Researcher: How does a nanobody grip a helical surface crowded with carboxylates, which are costly to pull out of water? That is the problem at this site on a DUF3347 domain-containing protein from Bacteroidota.

The target is: MKTLLTFIAATLISIAASAQQNVQGMLDAYLEVKDDLVKSDSRQTALHAKEFLEILGSEKSFAEKEAMLGSVRKIAQTNDIEKQRTAFAELSVMMWTLVKNAGKISYDVYYQYCPMKKAYWLSREASIKNPYYGSSMLTCGKVSDKKMK

The starting nanobody is: QVQLVESGGGSVQAGGSLRLSCAASGSTDSIFSMAWFRQAPGKGREGVAVIRYLTKYADAVKGRFTISQDNAKNTLYLQMNSLKPEDTAMYYCAARPRGGTLLGWSNPASYKYWGQGTQVTVSS

Predicted structure:
Amino acid sequence: MKTLLTFIAATLISIAASAQQNVQGMLDAYLEVKDDLVKSDSRQTALHAKEFLEILGSEKSFAEKEAMLGSVRKIAQTNDIEKQRTAFAELSVMMWTLVKNAGKISYDVYYQYCPMKKAYWLSREASIKNPYYGSSMLTCGKVSDKKMK
Amino acid sequence: QVQLVESGGGSVQAGGSLRLSCAASGSTDSIFSMAWFRQAPGKGREGVAVIRYLTKYADAVKGRFTISQDNAKNTLYLQMNSLKPEDTAMYYCAARPRGGTLLGWSNPASYKYWGQGTQVTVSS
């Protein structure tokens, strides 16, 4: 009983430590895609998503990886801004899960929400620059959560 | 706001090695990725290697060149082994900022900041 619990505890600690991935690199890549959607630039969105797909694909396995790969692939494979924004909404929820559960991140992160789109995104700025509407409703949204540096 | 300064170029015999350095200063937190380019006389700038969270190399240098980074010193390195006369070129350090335009890792237009270059000459 005691020996089995000791092995389980040590195994869980090792699994938790090895599950910490390069969240900083994935977040940096995510934010490039977000900024392109703010500018309504579907071509740059697809190109930055292809770069993100490579970064994400190089990561060791983690729970959200396959679902994130699916969402990022959808963004990368089209120039249709609305299809990109739909997949980006899915990606953003998973990205927040990673960031929230990560250790140290090198900057403040704000989890933002647009009631009109009913969708979230991440930003390094508390000020709202909406990736779902771009300039047509740039400031539509609010900060719903944050992770301080 | 970002300044890049290369060093470590010189003349070497074929088969030799050189290590290039690029010191970055200024608003270095604004950098997304850094790369080495080279330009031989009469040719355009070509991508050699890029680093940020993953590395890529031109086919001509794979297995011979290694890009690396010391974030504490804001310094980019290029270790060049098994040098060939066709590696003779001016070597440039380049940086792509966060929020910059991406046209491909080996496309010079993807990079906003450039160093002055350092000459590498490989004699046969």

Modeller: It needs to offer those groups replacement partners while covering the nonpolar atoms between them. Every structure and outcome here is a computed prediction, with no laboratory measurement behind it. Numbering is sequential along each chain, not by an antibody scheme. All mutations are in the binder, and each variant is compared with the reference, the best design so far.

Researcher: What is the effect of p.Leu54Trp, in CDR2, on binding?

Modeller: Negative, as predicted. Leu54 rests against target Glu54 and Ile55. Tryptophan keeps only Ile55, and binder Tyr53 loses its packing against target Asp28, suggesting that the bulky ring disturbs its neighbour.

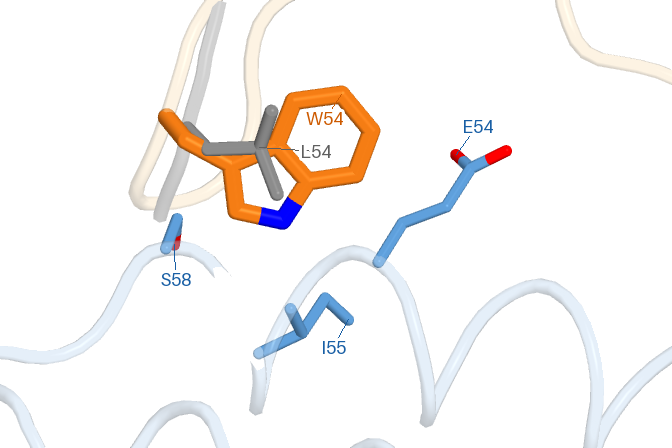
p.Leu54Trp by target Glu54, Ile55 and Ser58, with the old binder overlaid on the new pose: old side chain gray, new orange, target residues blue. Throughout, dashed lines are the polar contacts of just the one model drawn; only those that persist from model to model count as bonds in the text.

Researcher: Does p.Leu54Ile enhance binding?

Modeller: Yes, it enhances predicted binding and becomes the reference. Isoleucine touches the same target residues, Glu54 and Ile55, so the contacts alone don't explain the gain. Branching nearer the backbone may fit better.

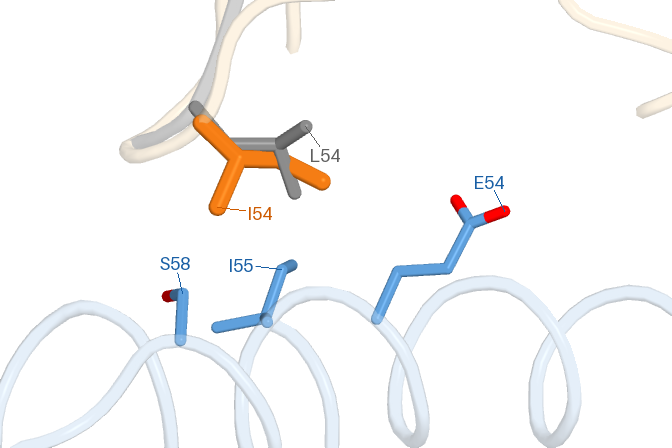
p.Leu54Ile beside target Glu54, Ile55 and Ser58.

Researcher: Is p.Tyr53Arg, next door, worse than the reference?

Modeller: Yes, it is predicted to be far worse. Tyr53 lies against target Gly25 and hydrogen-bonds to Asp28. With arginine, the binder has no reliable placement, so a complementary charge apparently cannot replace the phenol ring.

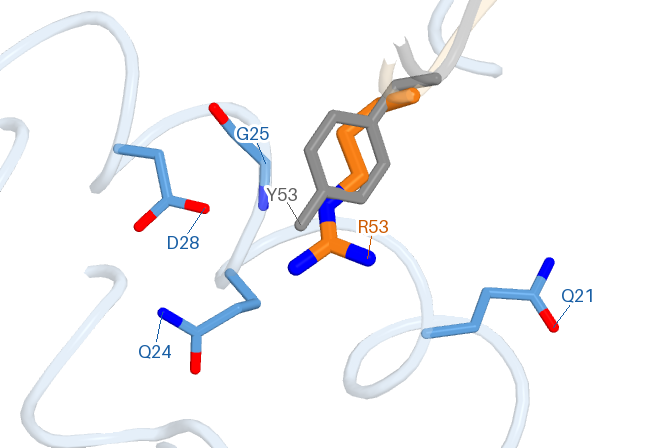
p.Tyr53Arg with target Gln24, Gly25 and Asp28.

Researcher: What does p.Ile54Met do to binding?

Modeller: The predicted effect is negative. Methionine retains contact with target Glu54 but loses Ile55. A flexible, unbranched chain may fill this space less well.

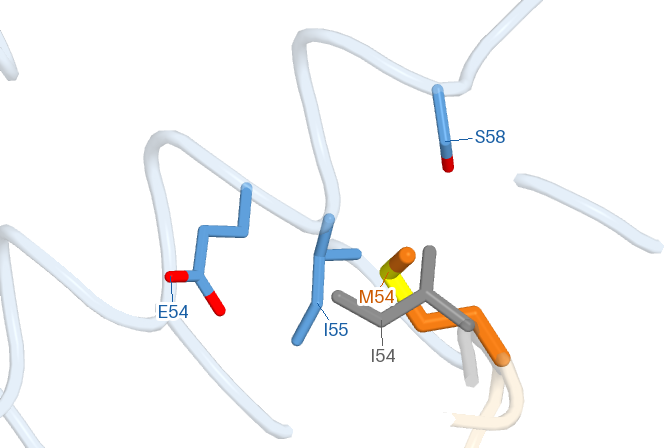
p.Ile54Met near target Glu54, Ile55 and Ser58.

Researcher: Does p.Arg96Ser, in CDR3, improve binding?

Modeller: No, it greatly reduces predicted binding. The salt bridge to target Glu51 disappears, and serine finds no lasting partner. The binder shifts, and its Phe32 leaves target Asp28, Ala29 and Glu51. New polar contacts from binder Arg52, Gly100 and Leu102 don't compensate, suggesting that Arg96 anchors the orientation.

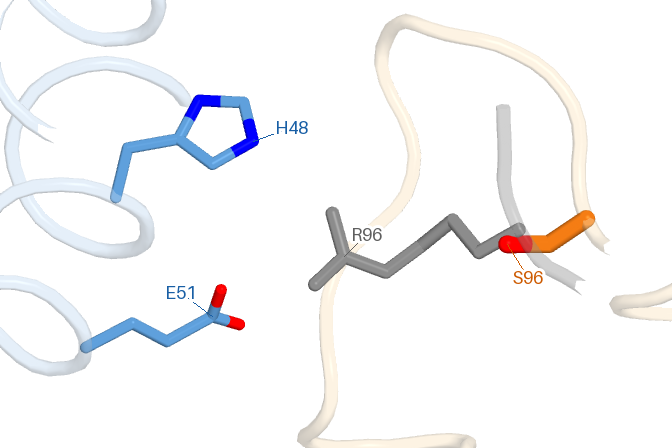
p.Arg96Ser with target His48 and Glu51.

Researcher: Is p.Leu102Ser, in the same loop, a worse binder than the reference?

Modeller: Yes, it is modelled as worse. Leu102 covers target Leu47, His48 and Glu51, while its backbone hydrogen-bonds to Gln44. Serine keeps that bond and adds one to Glu51, but loses the packing, and binder Phe32 also loses touch with Glu51. Nonpolar coverage seems worth more than the added bond.

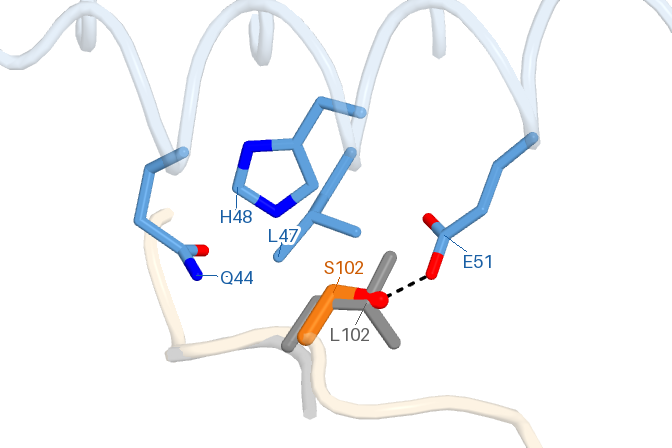
p.Leu102Ser among target Gln44, Leu47, His48 and Glu51.

Researcher: What is the effect of p.Phe32Asn, in CDR1?

Modeller: Strongly negative, by prediction. The phenyl ring spans target Asp28, Ala29, Glu32 and Glu51, whereas asparagine offers only a hydrogen bond to Glu32. Even acidic side chains have methylene groups, which a broad ring probably covers well.

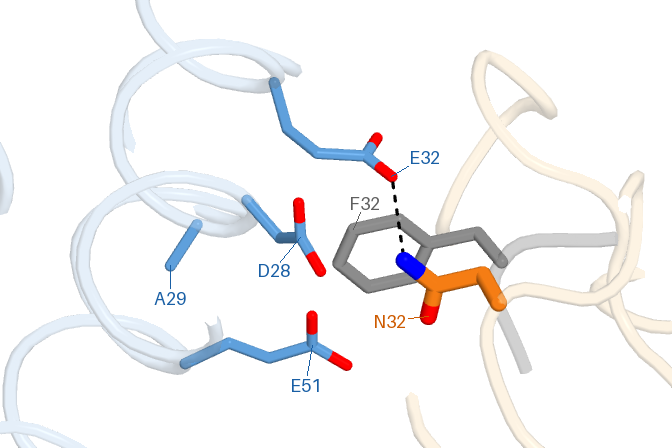
p.Phe32Asn with target Asp28, Ala29, Glu32 and Glu51.

Researcher: Does p.Thr101Val, in CDR3, enhance binding?

Modeller: No, predicted binding is about the same, and threonine stays. Either residue only grazes target Gln44, so the hydroxyl seems to contribute little.

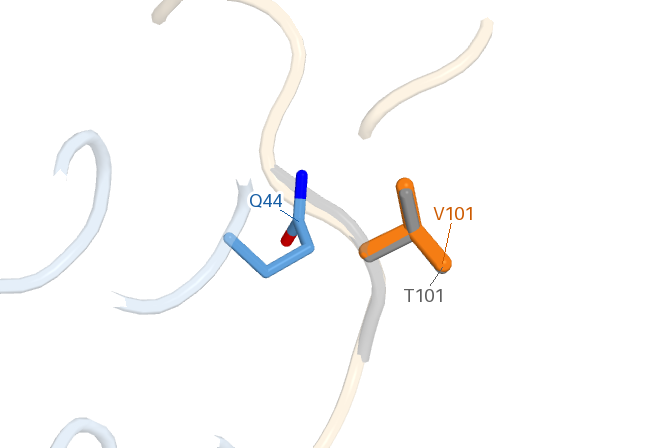
p.Thr101Val beside target Gln44.

Researcher: Is p.Tyr53Val worse than the reference?

Modeller: Yes, far worse in the prediction, with no dependable pose. Valine has neither the ring that meets target Gly25 nor the hydroxyl for Asp28, which plausibly accounts for the drop.

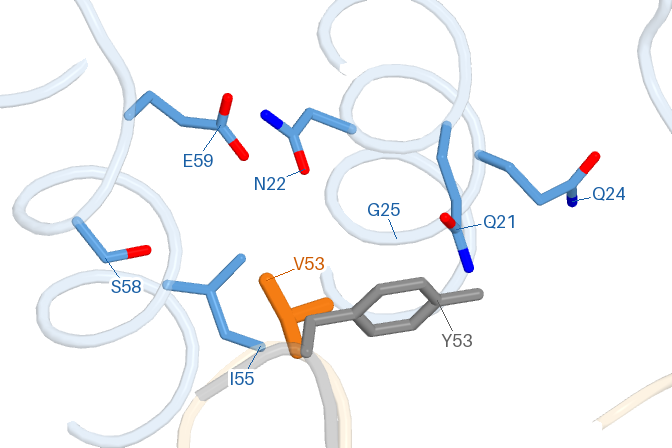
p.Tyr53Val with target Asn22, Gly25, Ile55 and nearby residues.

Researcher: How does p.Leu102Lys affect binding?

Modeller: The computed effect is strongly negative. Lysine preserves leucine's contacts and adds a salt bridge to target Glu51. Binder Arg96 also gains a bridge to target Glu32, and binder Gly100 a backbone hydrogen bond to target His48. These contacts don't explain the loss, though partly burying a charge may cost more than pairing it repays.

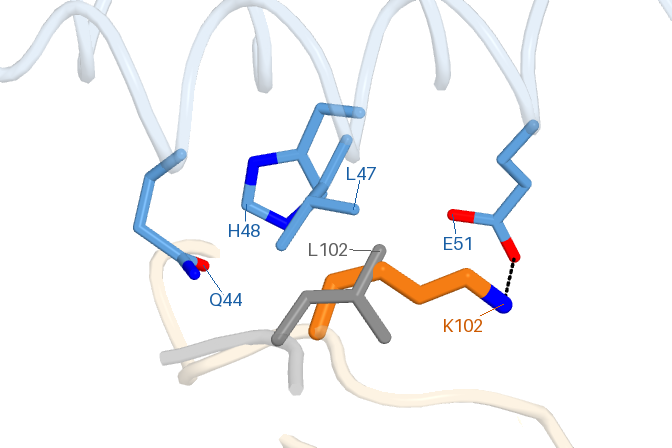
p.Leu102Lys among target Gln44, Leu47, His48 and Glu51.

Researcher: Does p.Gly99Ala, in CDR3, strengthen binding?

Modeller: No, predicted binding falls sharply. The backbone hydrogen bond to target Glu32 survives, and binder Gly100 gains one to target His48, so no lost contact accounts for it. Perhaps the loop needs backbone angles that only glycine adopts comfortably.

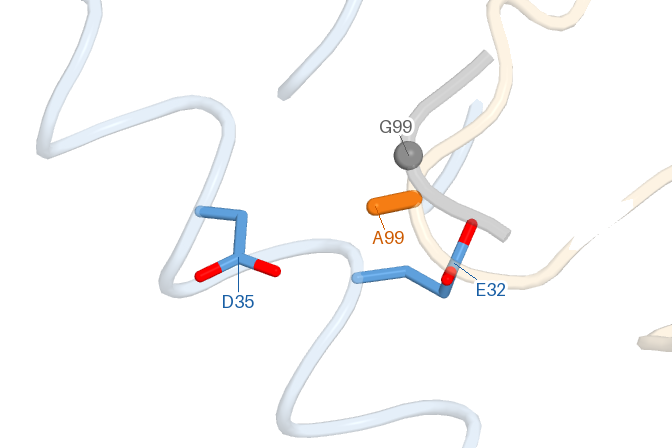
p.Gly99Ala near target Glu32 and Asp35.

Researcher: Does p.Tyr53Leu bind less well than the reference?

Modeller: Yes, it is expected to bind far less well. Where tyrosine engages target Gly25 and Asp28, leucine leaves the binder's placement uncertain. Hydrophobic bulk alone appears insufficient.

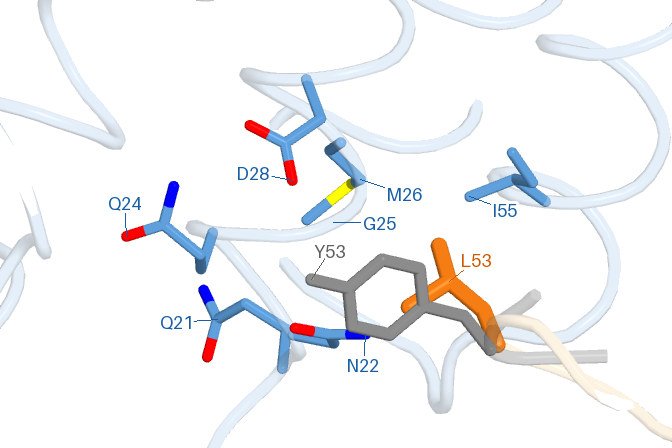
p.Tyr53Leu with target Gly25, Asp28, Ile55 and nearby residues.

Researcher: What is the effect of p.Gly100Lys, in CDR3?

Modeller: Strongly negative, as modelled. Gly100 only brushes target Glu32, Gln44 and His48, yet lysine yields no trustworthy pose. The loop may need glycine's flexibility or small size here, although there are no new contacts to judge from.

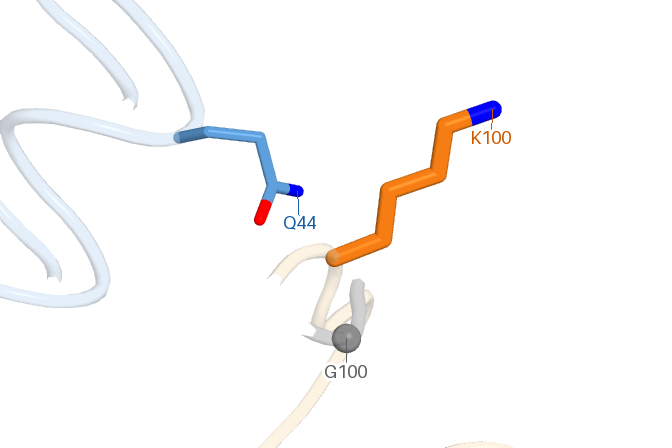
p.Gly100Lys with target Gln44.

Researcher: Does p.Arg52Lys, in CDR2, enhance binding?

Modeller: No, predicted binding is essentially unaltered, and the reference stands. Arg52 forms a salt bridge with target Asp28. Lysine instead bridges to target Glu51 and Glu54 and lies along Glu51, apparently an even trade.

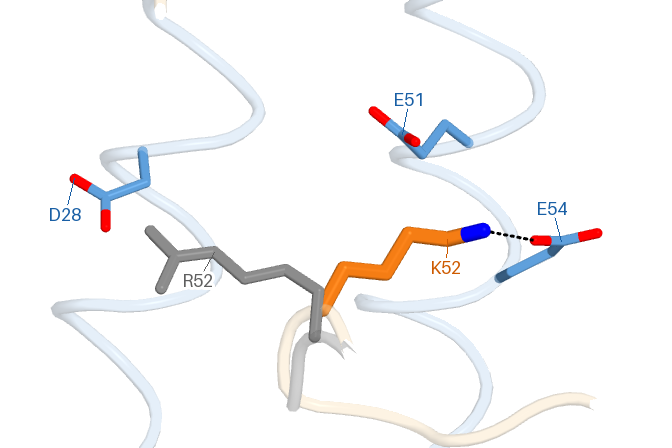
p.Arg52Lys with target Asp28, Glu51 and Glu54.

Researcher: Is p.Arg52Tyr worse than the reference?

Modeller: No, it is predicted to be better, and it joins Ile54 in the new reference. Tyrosine gives up the bridge to target Asp28, but settles against target Glu51 and Ile55 and hydrogen-bonds to Glu54. It probably gains by covering nonpolar surface while still giving a carboxylate a partner.

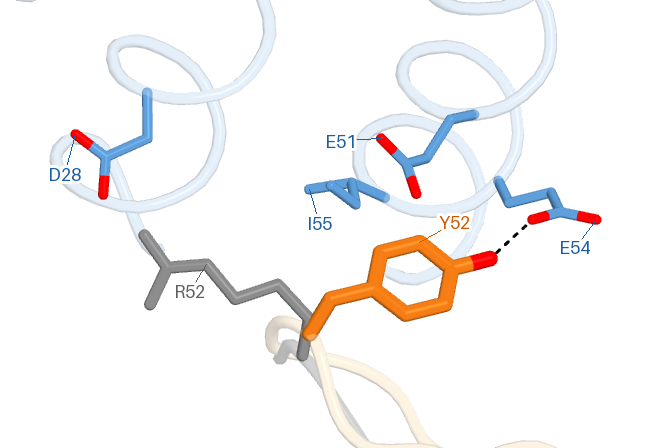
p.Arg52Tyr with target Asp28, Glu51, Glu54 and Ile55.

Researcher: What does p.Tyr53Phe do to binding?

Modeller: The predicted effect is negative, so tyrosine stays. Phenylalanine still lies against target Gly25 and Asp28 but cannot hydrogen-bond to Asp28. That points to a useful hydroxyl, while the larger losses with arginine, valine and leucine, on the earlier reference, suggest that the ring matters too.

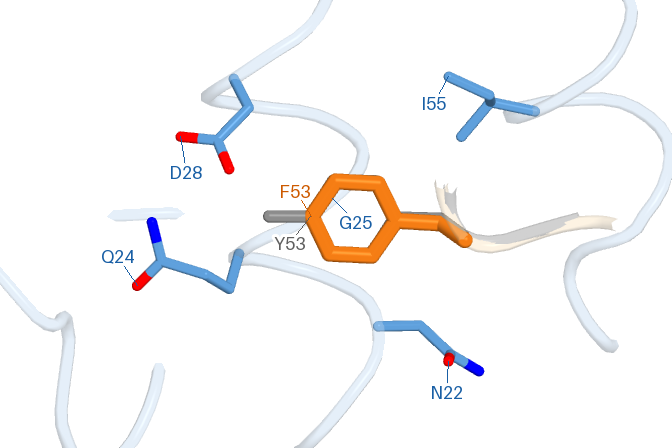
p.Tyr53Phe with target Gly25, Asp28 and nearby residues.

Researcher: Which design is best overall?

Modeller: The one carrying p.Arg52Tyr and p.Leu54Ile. It is predicted to be far better than the start, with moderate confidence in the modelled interface.

Its sequence is: QVQLVESGGGSVQAGGSLRLSCAASGSTDSIFSMAWFRQAPGKGREGVAVIYYITKYADAVKGRFTISQDNAKNTLYLQMNSLKPEDTAMYYCAARPRGGTLLGWSNPASYKYWGQGTQVTVSS

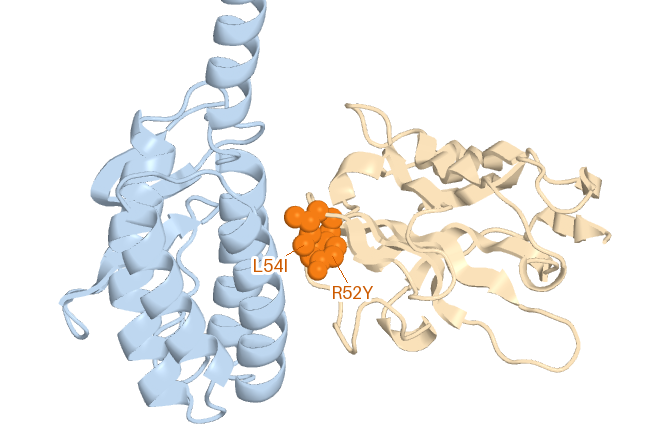
The final complex, target pale blue and binder pale orange, with the side chains changed by p.Arg52Tyr and p.Leu54Ile as orange spheres.

Researcher: So what does this target want from a binder?

Modeller: The predictions favor aromatic and aliphatic coverage, with polar groups placed at particular carboxylates. On the binder, that means a broad ring at 32, tyrosines at 52 and 53 that both pack and hydrogen-bond, a compact isoleucine at 54, and a nonpolar leucine at 102. They also favor keeping Arg96 paired with target Glu51, and glycines at 99 and 100, while 101 tolerates valine. Binder Lys56 and Arg98 form salt bridges to target Glu54 and Asp28 respectively, but no variant tests their value.

They argue against replacing the rings with non-aromatic residues, enlarging position 54 or the glycines, and trading packing for a lone hydrogen bond. Nor is the target's acidity reason enough to add positive charge: at 53, 100 and 102, doing so sharply lowers predicted binding.